Antibody recognition of an acidic turn in ribosomal protein bS20

The site on the small ribosomal subunit protein bS20 of Bacillales posed a problem of polar chemistry. It comprised a turn between helices, crowded with carboxylates, and the neighbouring end of the chain. Such groups are well solvated, and a binder that covers them must compensate for the water it displaces.

Target sequence: MPNIKQAKKRARKSEEQRVKNQAFKSSMRTAIKEFDKKVEADDIEGAKNVFVLAEQKLDKAAQKGLIHKNTAARKKSQLERKLNQAQATAS

Starting antibody Fv: VH: QVQLVQSGAEVKKPGASVKVSCKAFGYTFTDFFIHWVRQAPGQGLEWVGWINPGRGKTNYAQKFQGRVTMTRDTSISTAYMELSRLRSDDTAVYYCARRGVDSSGLPIWGQGTMVTVSS VL: DIQMTQSPSSVSASVGDRVTIACRASESISNSLNWYQQRPGKAPQLLIYAASKLESGVPSRFSGSGSGTDFTLTINSLQPEDFATYYCQQHYSSVKTFGGGTKLEIK

Folding the sequences together gives this model.
Amino acid sequence: MPNIKQAKKRARKSEEQRVKNQAFKSSMRTAIKEFDKKVEADDIEGAKNVFVLAEQKLDKAAQKGLIHKNTAARKKSQLERKLNQAQATAS
Amino acid sequence: QVQLVQSGAEVKKPGASVKVSCKAFGYTFTDFFIHWVRQAPGQGLEWVGWINPGRGKTNYAQKFQGRVTMTRDTSISTAYMELSRLRSDDTAVYYCARRGVDSSGLPIWGQGTMVTVSS
Amino acid sequence: DIQMTQSPSSVSASVGDRVTIACRASESISNSLNWYQQRPGKAPQLLIYAASKLESGVPSRFSGSGSGTDFTLTINSLQPEDFATYYCQQHYSSVKTFGGGTKLEIK
Repeated sequence: MPNIKQAKKRARKSEEQRVKNQAFKSSMRTAIKEFDKKVEADDIEGAKNVFVLAEQKLDKAAQKGLIHKNTAARKKSQLERKLNQAQATAS
Repeated sequence: QVQLVQSGAEVKKPGASVKVSCKAFGYTFTDFFIHWVRQAPGQGLEWVGWINPGRGKTNYAQKFQGRVTMTRDTSISTAYMELSRLRSDDTAVYYCARRGVDSSGLPIWGQGTMVTVSS
Repeated sequence: DIQMTQSPSSVSASVGDRVTIACRASESISNSLNWYQQRPGKAPQLLIYAASKLESGVPSRFSGSGSGTDFTLTINSLQPEDFATYYCQQHYSSVKTFGGGTKLEIK
């Protein structure tokens, strides 16, 4: 007979991982939203702090396979452009 | 050199409006928010709001919602703050200020505009 | 709105003294805290940004510390030009707020 106890353990572990992954993706989206709010409020220090956090979460999500590497790179580039524009990066 | 130059002092009656100007020099006007801060005689600093001169978007302290309007004219690099339905407790020096390049500190201030509201 | 409470409201000190001024936020503001000096009849001047970073041209006798809710400005070896009013300011929220100020007077 297949080990029903091991099958139940694997199902429980799979569900726990799914919940963790959804929570991580939610925290990533929250960081991106918070970054946009800081930029709109002219909060450069806050935008810099959240940019670092958002960048870390995007990279980690790509490492975990939760988003594609190219998606993470594109989003990071978008955030960096917004930050540079908010800082009035003159030539 | 970066500089903000404000319009001259104003004397107003209660119920009137006042419009203070702030002309920017030495930088690209649309690249930086302009903050407005006031100070009643003998009192502390009070943030009124900001304008994004590139987009025209504004944000006001709750106390001033409905009475303050911030605008700009990008062709002459000038920001404006208009305060309506003036009361005697609106008597203050009104400053415009701009943040630093890579921080949210306000290193650049206009010379201030005294607005006196009296009967 | 985030309230900023400064203490003391005034302090008397002599040239050469060390003075510490406190600023407390009603909720965490991370390091989004500035310090300004204002001399009578003048516009404010930025001293410290990001809680602890010295603005260009500000003498090294000024220093800032703190994070979260509790912040201090320290002036080592007071000079005659340091007798002024000092304000903290938060920019963590969309509405910016100043502390009530601390007047530093010559003893």

All structures were modelled, so every effect on binding should be read as a prediction rather than a measurement. Numbering runs sequentially along each chain. Antibody residues are labelled heavy or light, and unlabelled residues belong to the target.

The first mutant carried histidine in place of heavy Arg99, which formed a salt bridge with Asp42, lay against Ile44 and hydrogen-bonded to the Ala86 backbone. The model suggested that affinity stayed about where it was, and arginine was retained. Histidine rested against Asp42 in a shifted pose, while light His91 lost its hydrogen bond to Glu45. The contacts did not explain why these losses cost so little.

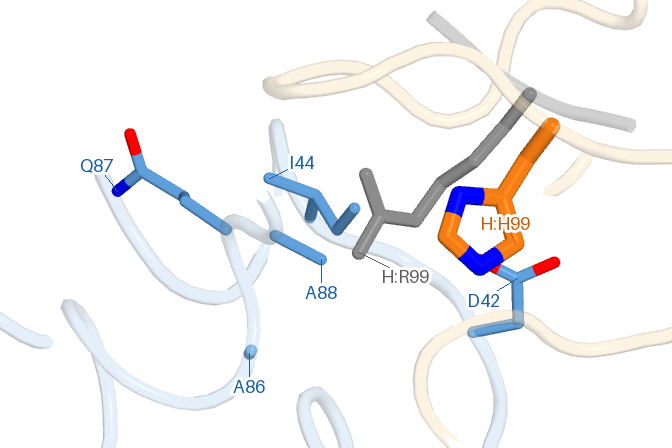
Histidine (orange) in place of heavy Arg99 (gray), with target Asp42, Ile44 and Ala86 to Ala88 (blue). The close-ups each come from a single predicted structure, whose polar contacts are dashed; some don't hold up in repeat predictions, and the text doesn't count them.

Histidine was next put in place of heavy Ser103, which only grazed Ile44 and Glu45. This substitution was expected to strengthen the complex, and it was carried forward. Histidine made the same marginal contacts, leaving the gain unexplained.

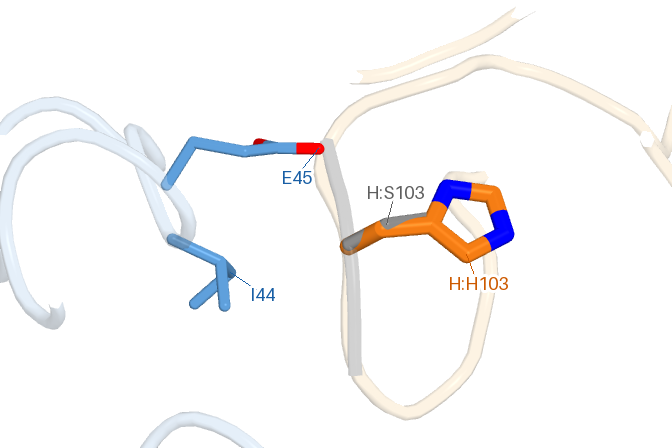
Histidine in place of heavy Ser103, beside target Ile44 and Glu45.

The next mutant combined lysine in place of heavy Trp50, asparagine in place of both heavy Lys57 and light Ser32, and histidine in place of light Ala50. The original residues, respectively, covered Ala41, paired with Glu40, hydrogen-bonded to Asp43 and touched Glu45. Together the substitutions appeared to impair predicted binding severely and were discarded. No reliable pose emerged, although losing the aromatic surface and salt bridge may have contributed.

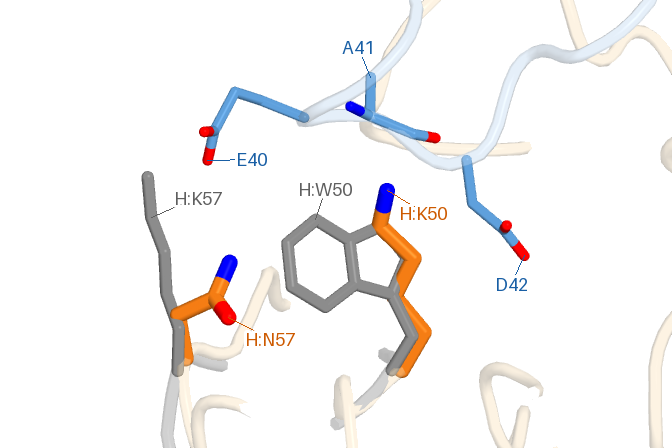
Lysine in place of heavy Trp50 and asparagine in place of heavy Lys57, overlaid on the earlier pose with target Glu40 to Asp42.

Isoleucine was then tried in place of heavy Thr28, which had no persistent target contact. The model suggested essentially unchanged affinity, and threonine stayed. Isoleucine also failed to engage the target, which probably explained the indifference.

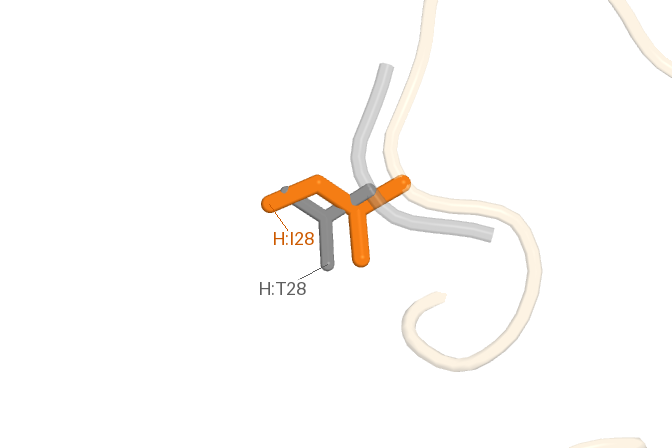
Isoleucine in place of heavy Thr28, with no target residue near enough to draw.

Lysine in place of light Ala50 altered a residue lying against Glu45. It was expected to weaken the complex greatly and was dropped. Lysine touched Glu45 without forming a salt bridge. Despite added packing elsewhere, heavy Ser104 lost hydrogen bonds to the Asp42 backbone and Glu45 side chain, and light Asn31 lost its bond to Asn49. The longer side chain may have disturbed this polar network.

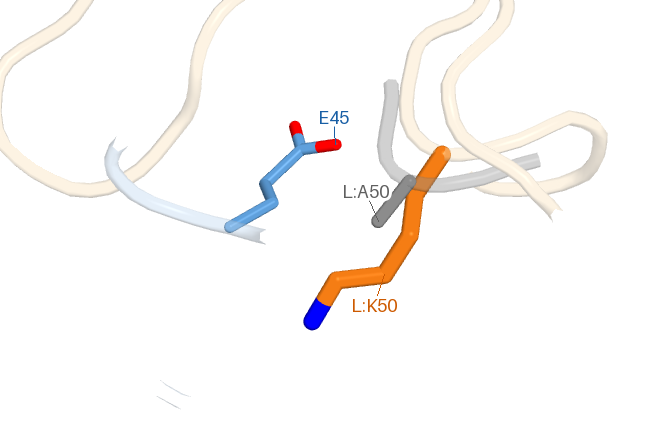
Lysine in place of light Ala50, beside target Glu45.

Another mutant had glutamate in place of heavy Trp50, tyrosine in place of heavy Asp102, histidine in place of heavy Ser104 and asparagine in place of light Tyr49. The old residues, in order, covered Ala41, made a backbone hydrogen bond to Lys48, bonded along the acidic turn and brushed Glu45. Predicted binding appeared much poorer, and nothing was kept. Without a dependable pose, crowding at the turn and repulsion of the new glutamate remained conjectures.

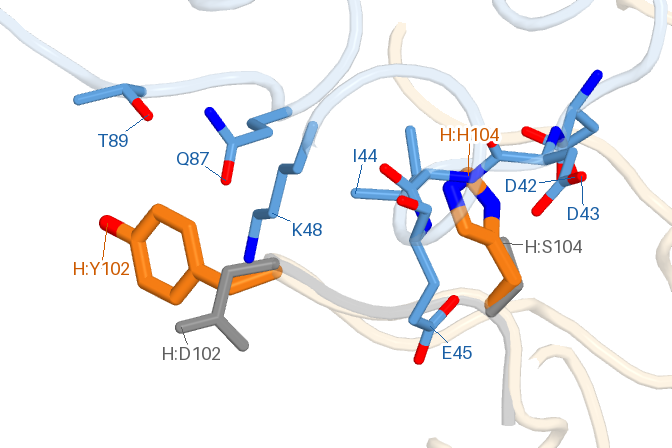
Histidine in place of heavy Ser104 and tyrosine in place of heavy Asp102, overlaid on the earlier pose with target Asp42 to Glu45 and Lys48.

Asparagine in place of both heavy Asp31 and heavy Ser104 was then combined with tyrosine in place of light Ser30 and arginine in place of light Lys96. Heavy Asp31 and light Ser30 had skimmed Ala88 and Asn49 respectively, heavy Ser104 had bonded along the turn, and light Lys96 to the Ala41 backbone. The model suggested higher affinity, making this the best design so far.

Heavy Asn104 hydrogen-bonded to the backbone of Asp42, Ile44 and Glu45, and light Arg96 to that of Ala41 and Asp42. Near the target's end, heavy Asn31 bonded to the Gln85 and Ala88 backbone, heavy Thr28 engaged Thr89 and Ala90, and heavy Phe32 met Gln87. Light Tyr30 made no lasting contact, and light Asn31, light Ser32 and light Ala50 lost interactions. Broader backbone recognition plausibly outweighed these losses, but no single substitution could be credited.

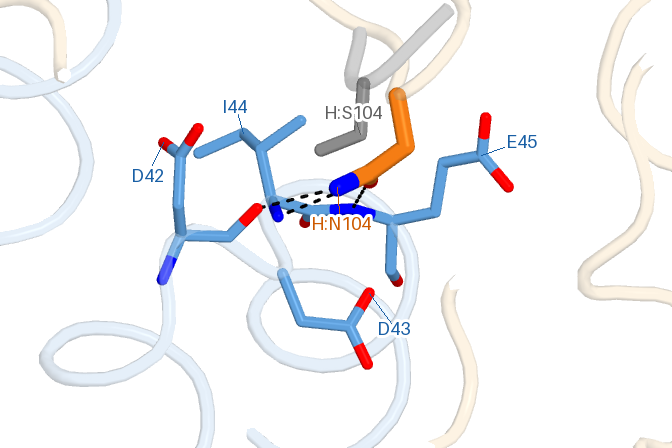
Asparagine in place of heavy Ser104, with target Asp42 to Glu45.

Glutamate in place of heavy Arg99 reversed the charge of a residue still contacting Asp42, Ile44 and Ala86. The complex was expected to be far weaker, so arginine remained. No pose could be trusted, but repulsion from Asp42 would explain why glutamate fared so much worse than histidine had.

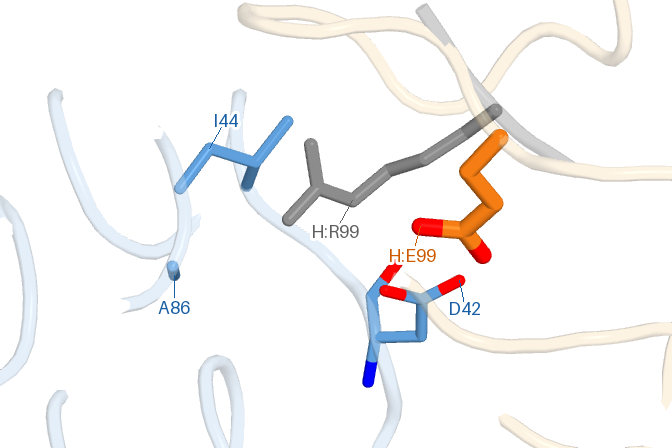
Glutamate in place of heavy Arg99, overlaid on the earlier pose with target Asp42, Ile44 and Ala86.

The following mutant restored aspartate in place of heavy Asn31, serine in place of heavy Asn104 and lysine in place of light Arg96, all positions bonded to target backbone. It added glycine in place of light Ser32, by then without stable contact. The combination appeared to impair modelled binding sharply and was set aside. The restored residues resumed their earlier contacts, glycine made none that persisted, and heavy Thr28 and heavy Phe32 lost interactions near the target's end. That loosening may have mattered, although an effect of glycine could not be excluded.

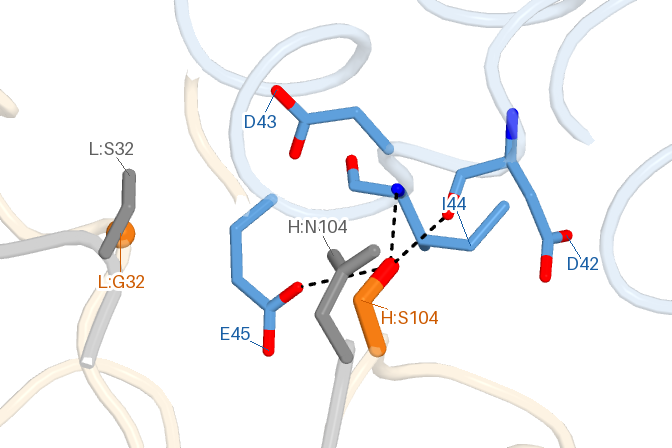
Serine in place of heavy Asn104 and glycine in place of light Ser32, with target Asp42 to Glu45.

Next came threonine in place of heavy Tyr27, tyrosine in place of heavy His35, tryptophan in place of heavy Arg99 and asparagine in place of heavy Gly105. The histidine and arginine had both bonded to Asp42, while heavy Tyr27 grazed Thr89 and the glycine Glu45. The model suggested far lower affinity, and the mutant was discarded. Its pose was uncertain, but bulky aromatics presumably suited Asp42 less than its former partners.

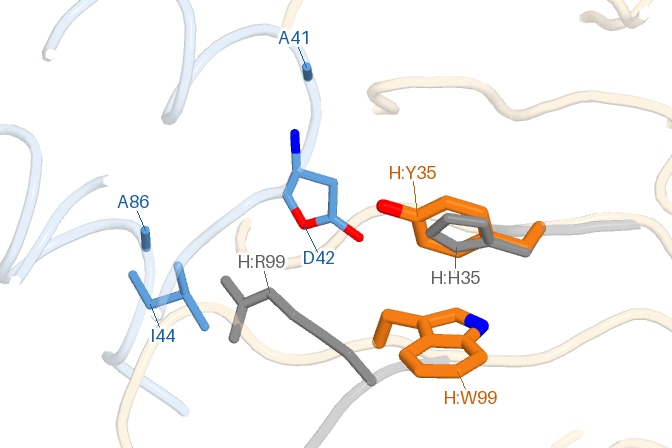
Tryptophan in place of heavy Arg99 and tyrosine in place of heavy His35, overlaid on the earlier pose with target Ala41, Asp42, Ile44 and Ala86.

Valine in place of heavy Thr28, serine in place of heavy Asn31 and phenylalanine in place of heavy Asn104 all changed residues bonded to target backbone. They accompanied threonine in place of light Ser94, which scarcely reached Ala41. The set was expected to weaken the complex markedly and was not adopted. No credible pose resulted; one possible cause was that phenylalanine cannot reproduce an amide's hydrogen bonds.

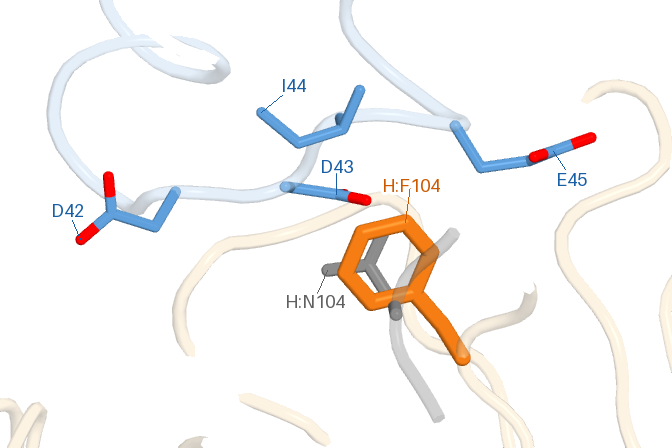
Phenylalanine in place of heavy Asn104, with target Asp42 to Glu45.

A further mutant had alanine in place of heavy Gly100 and heavy Pro107, neither in steady contact, with threonine in place of heavy His103, then resting on Glu45, and serine in place of heavy Asn104 at the turn. Predicted binding appeared poorer, and the best design so far stood. Neither alanine engaged the target, and threonine only brushed it. Serine bonded to Asp43 but missed the Asp42 backbone, while heavy Thr28 and heavy Asn31 lost hydrogen bonds. An altered loop may have reseated the antibody.

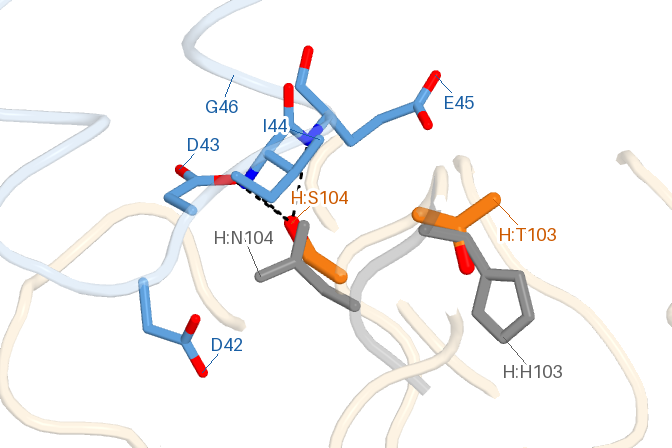
Serine in place of heavy Asn104 and threonine in place of heavy His103, with target Asp42 to Gly46.

Isoleucine in place of heavy Thr28 recurred, now that threonine bonded to the backbone from Thr89 to Ser91. The model suggested affinity about where it was, and threonine was kept. Isoleucine preserved the backbone-to-backbone bond with Thr89 and lay along the same stretch, so packing probably offset the lost side-chain hydrogen bonds.

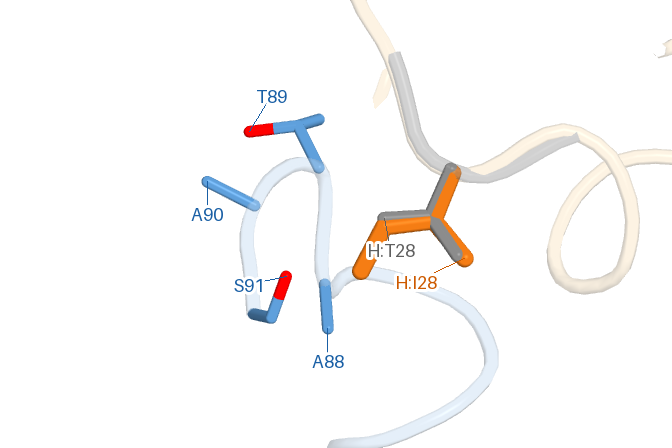
Isoleucine in place of heavy Thr28, with target Ala88 to Ser91.

Tyrosine was put in place of light His91, which hydrogen-bonded to Asp43 and Glu45. This was expected to leave the complex about as stable, and histidine stayed. Tyrosine held Glu45 but not Asp43, and heavy Asn104 lost its Asp42 bond. New packing of heavy Tyr27 against Thr89 may have compensated.

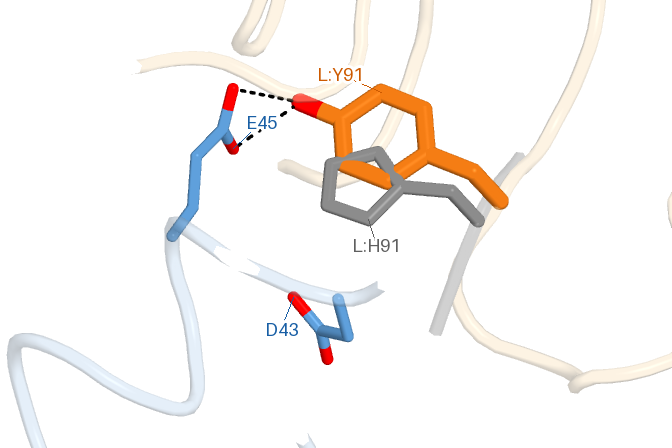
Tyrosine in place of light His91, with target Asp43 and Glu45.

Valine in place of heavy Asn31 was combined with phenylalanine in place of light His91, asparagine in place of light Tyr92 and glycine in place of light Arg96. Heavy Asn31 and light Arg96 had bonded to target backbone and light His91 to Asp43 and Glu45, while light Tyr92 skimmed Lys38 and Asp43. The substitutions appeared to impair computed binding and were rejected. Valine lay against Ala86 and Ala88, phenylalanine against Ala41 and Asp42, asparagine stayed marginal and glycine lost contact. Heavy Thr28 also lost bonds, and the new packing seemingly did not repay the polar losses.

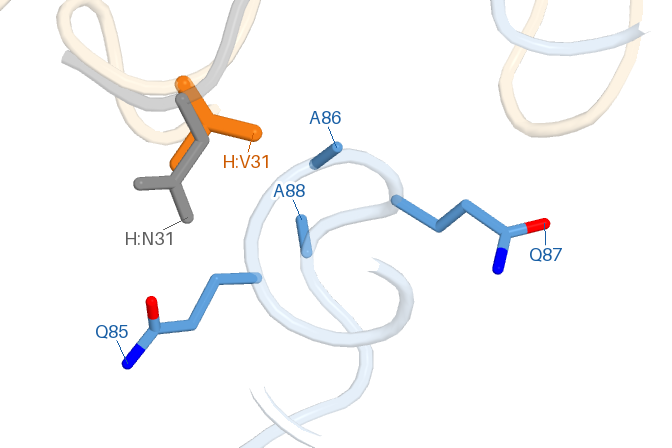
Valine in place of heavy Asn31, with target Gln85 to Ala88.

The best design overall thus carried heavy Asn31, heavy His103, heavy Asn104, light Tyr30 and light Arg96. It was predicted to bind far better than the start, with moderate confidence in its interface.

Final sequence: VH: QVQLVQSGAEVKKPGASVKVSCKAFGYTFTNFFIHWVRQAPGQGLEWVGWINPGRGKTNYAQKFQGRVTMTRDTSISTAYMELSRLRSDDTAVYYCARRGVDHNGLPIWGQGTMVTVSS VL: DIQMTQSPSSVSASVGDRVTIACRASESIYNSLNWYQQRPGKAPQLLIYAASKLESGVPSRFSGSGSGTDFTLTINSLQPEDFATYYCQQHYSSVRTFGGGTKLEIK

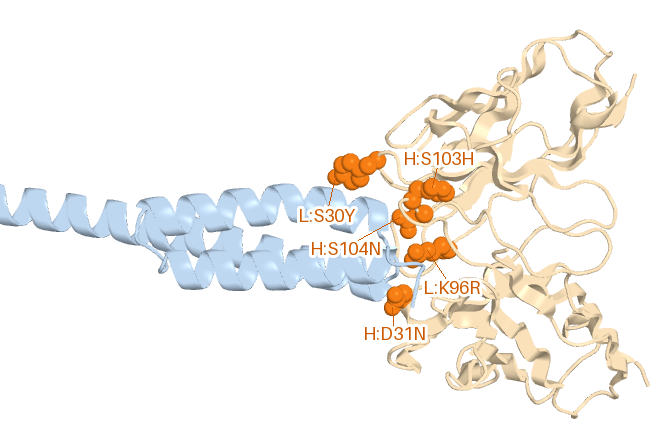
The final complex, with the target pale blue, the antibody pale orange and the substituted side chains as orange spheres.

The predictions favoured hydrogen-bond donors around the acidic turn: heavy His35 and heavy Arg99 at Asp42, heavy Asn104 and light Arg96 along the backbone, and histidine or tyrosine at light position 91 facing Glu45. Aromatic heavy Trp50 and cationic heavy Lys57 met Glu40. Near the target's end, the favoured design used an amide at heavy position 31 and the ring of heavy Phe32, while heavy position 28 accepted threonine or isoleucine. Histidine was tolerated at heavy position 99, and at heavy position 103 it gave the only gain traced to a single substitution.

The predictions argued against glutamate at heavy position 99 and lysine at light position 50, so positive charge alone was not enough. Less certainly, because they came in combinations, they disfavoured rings at heavy position 104, bulky aromatics in place of the partners of Asp42, and the joint removal of donors facing the turn and the target's end.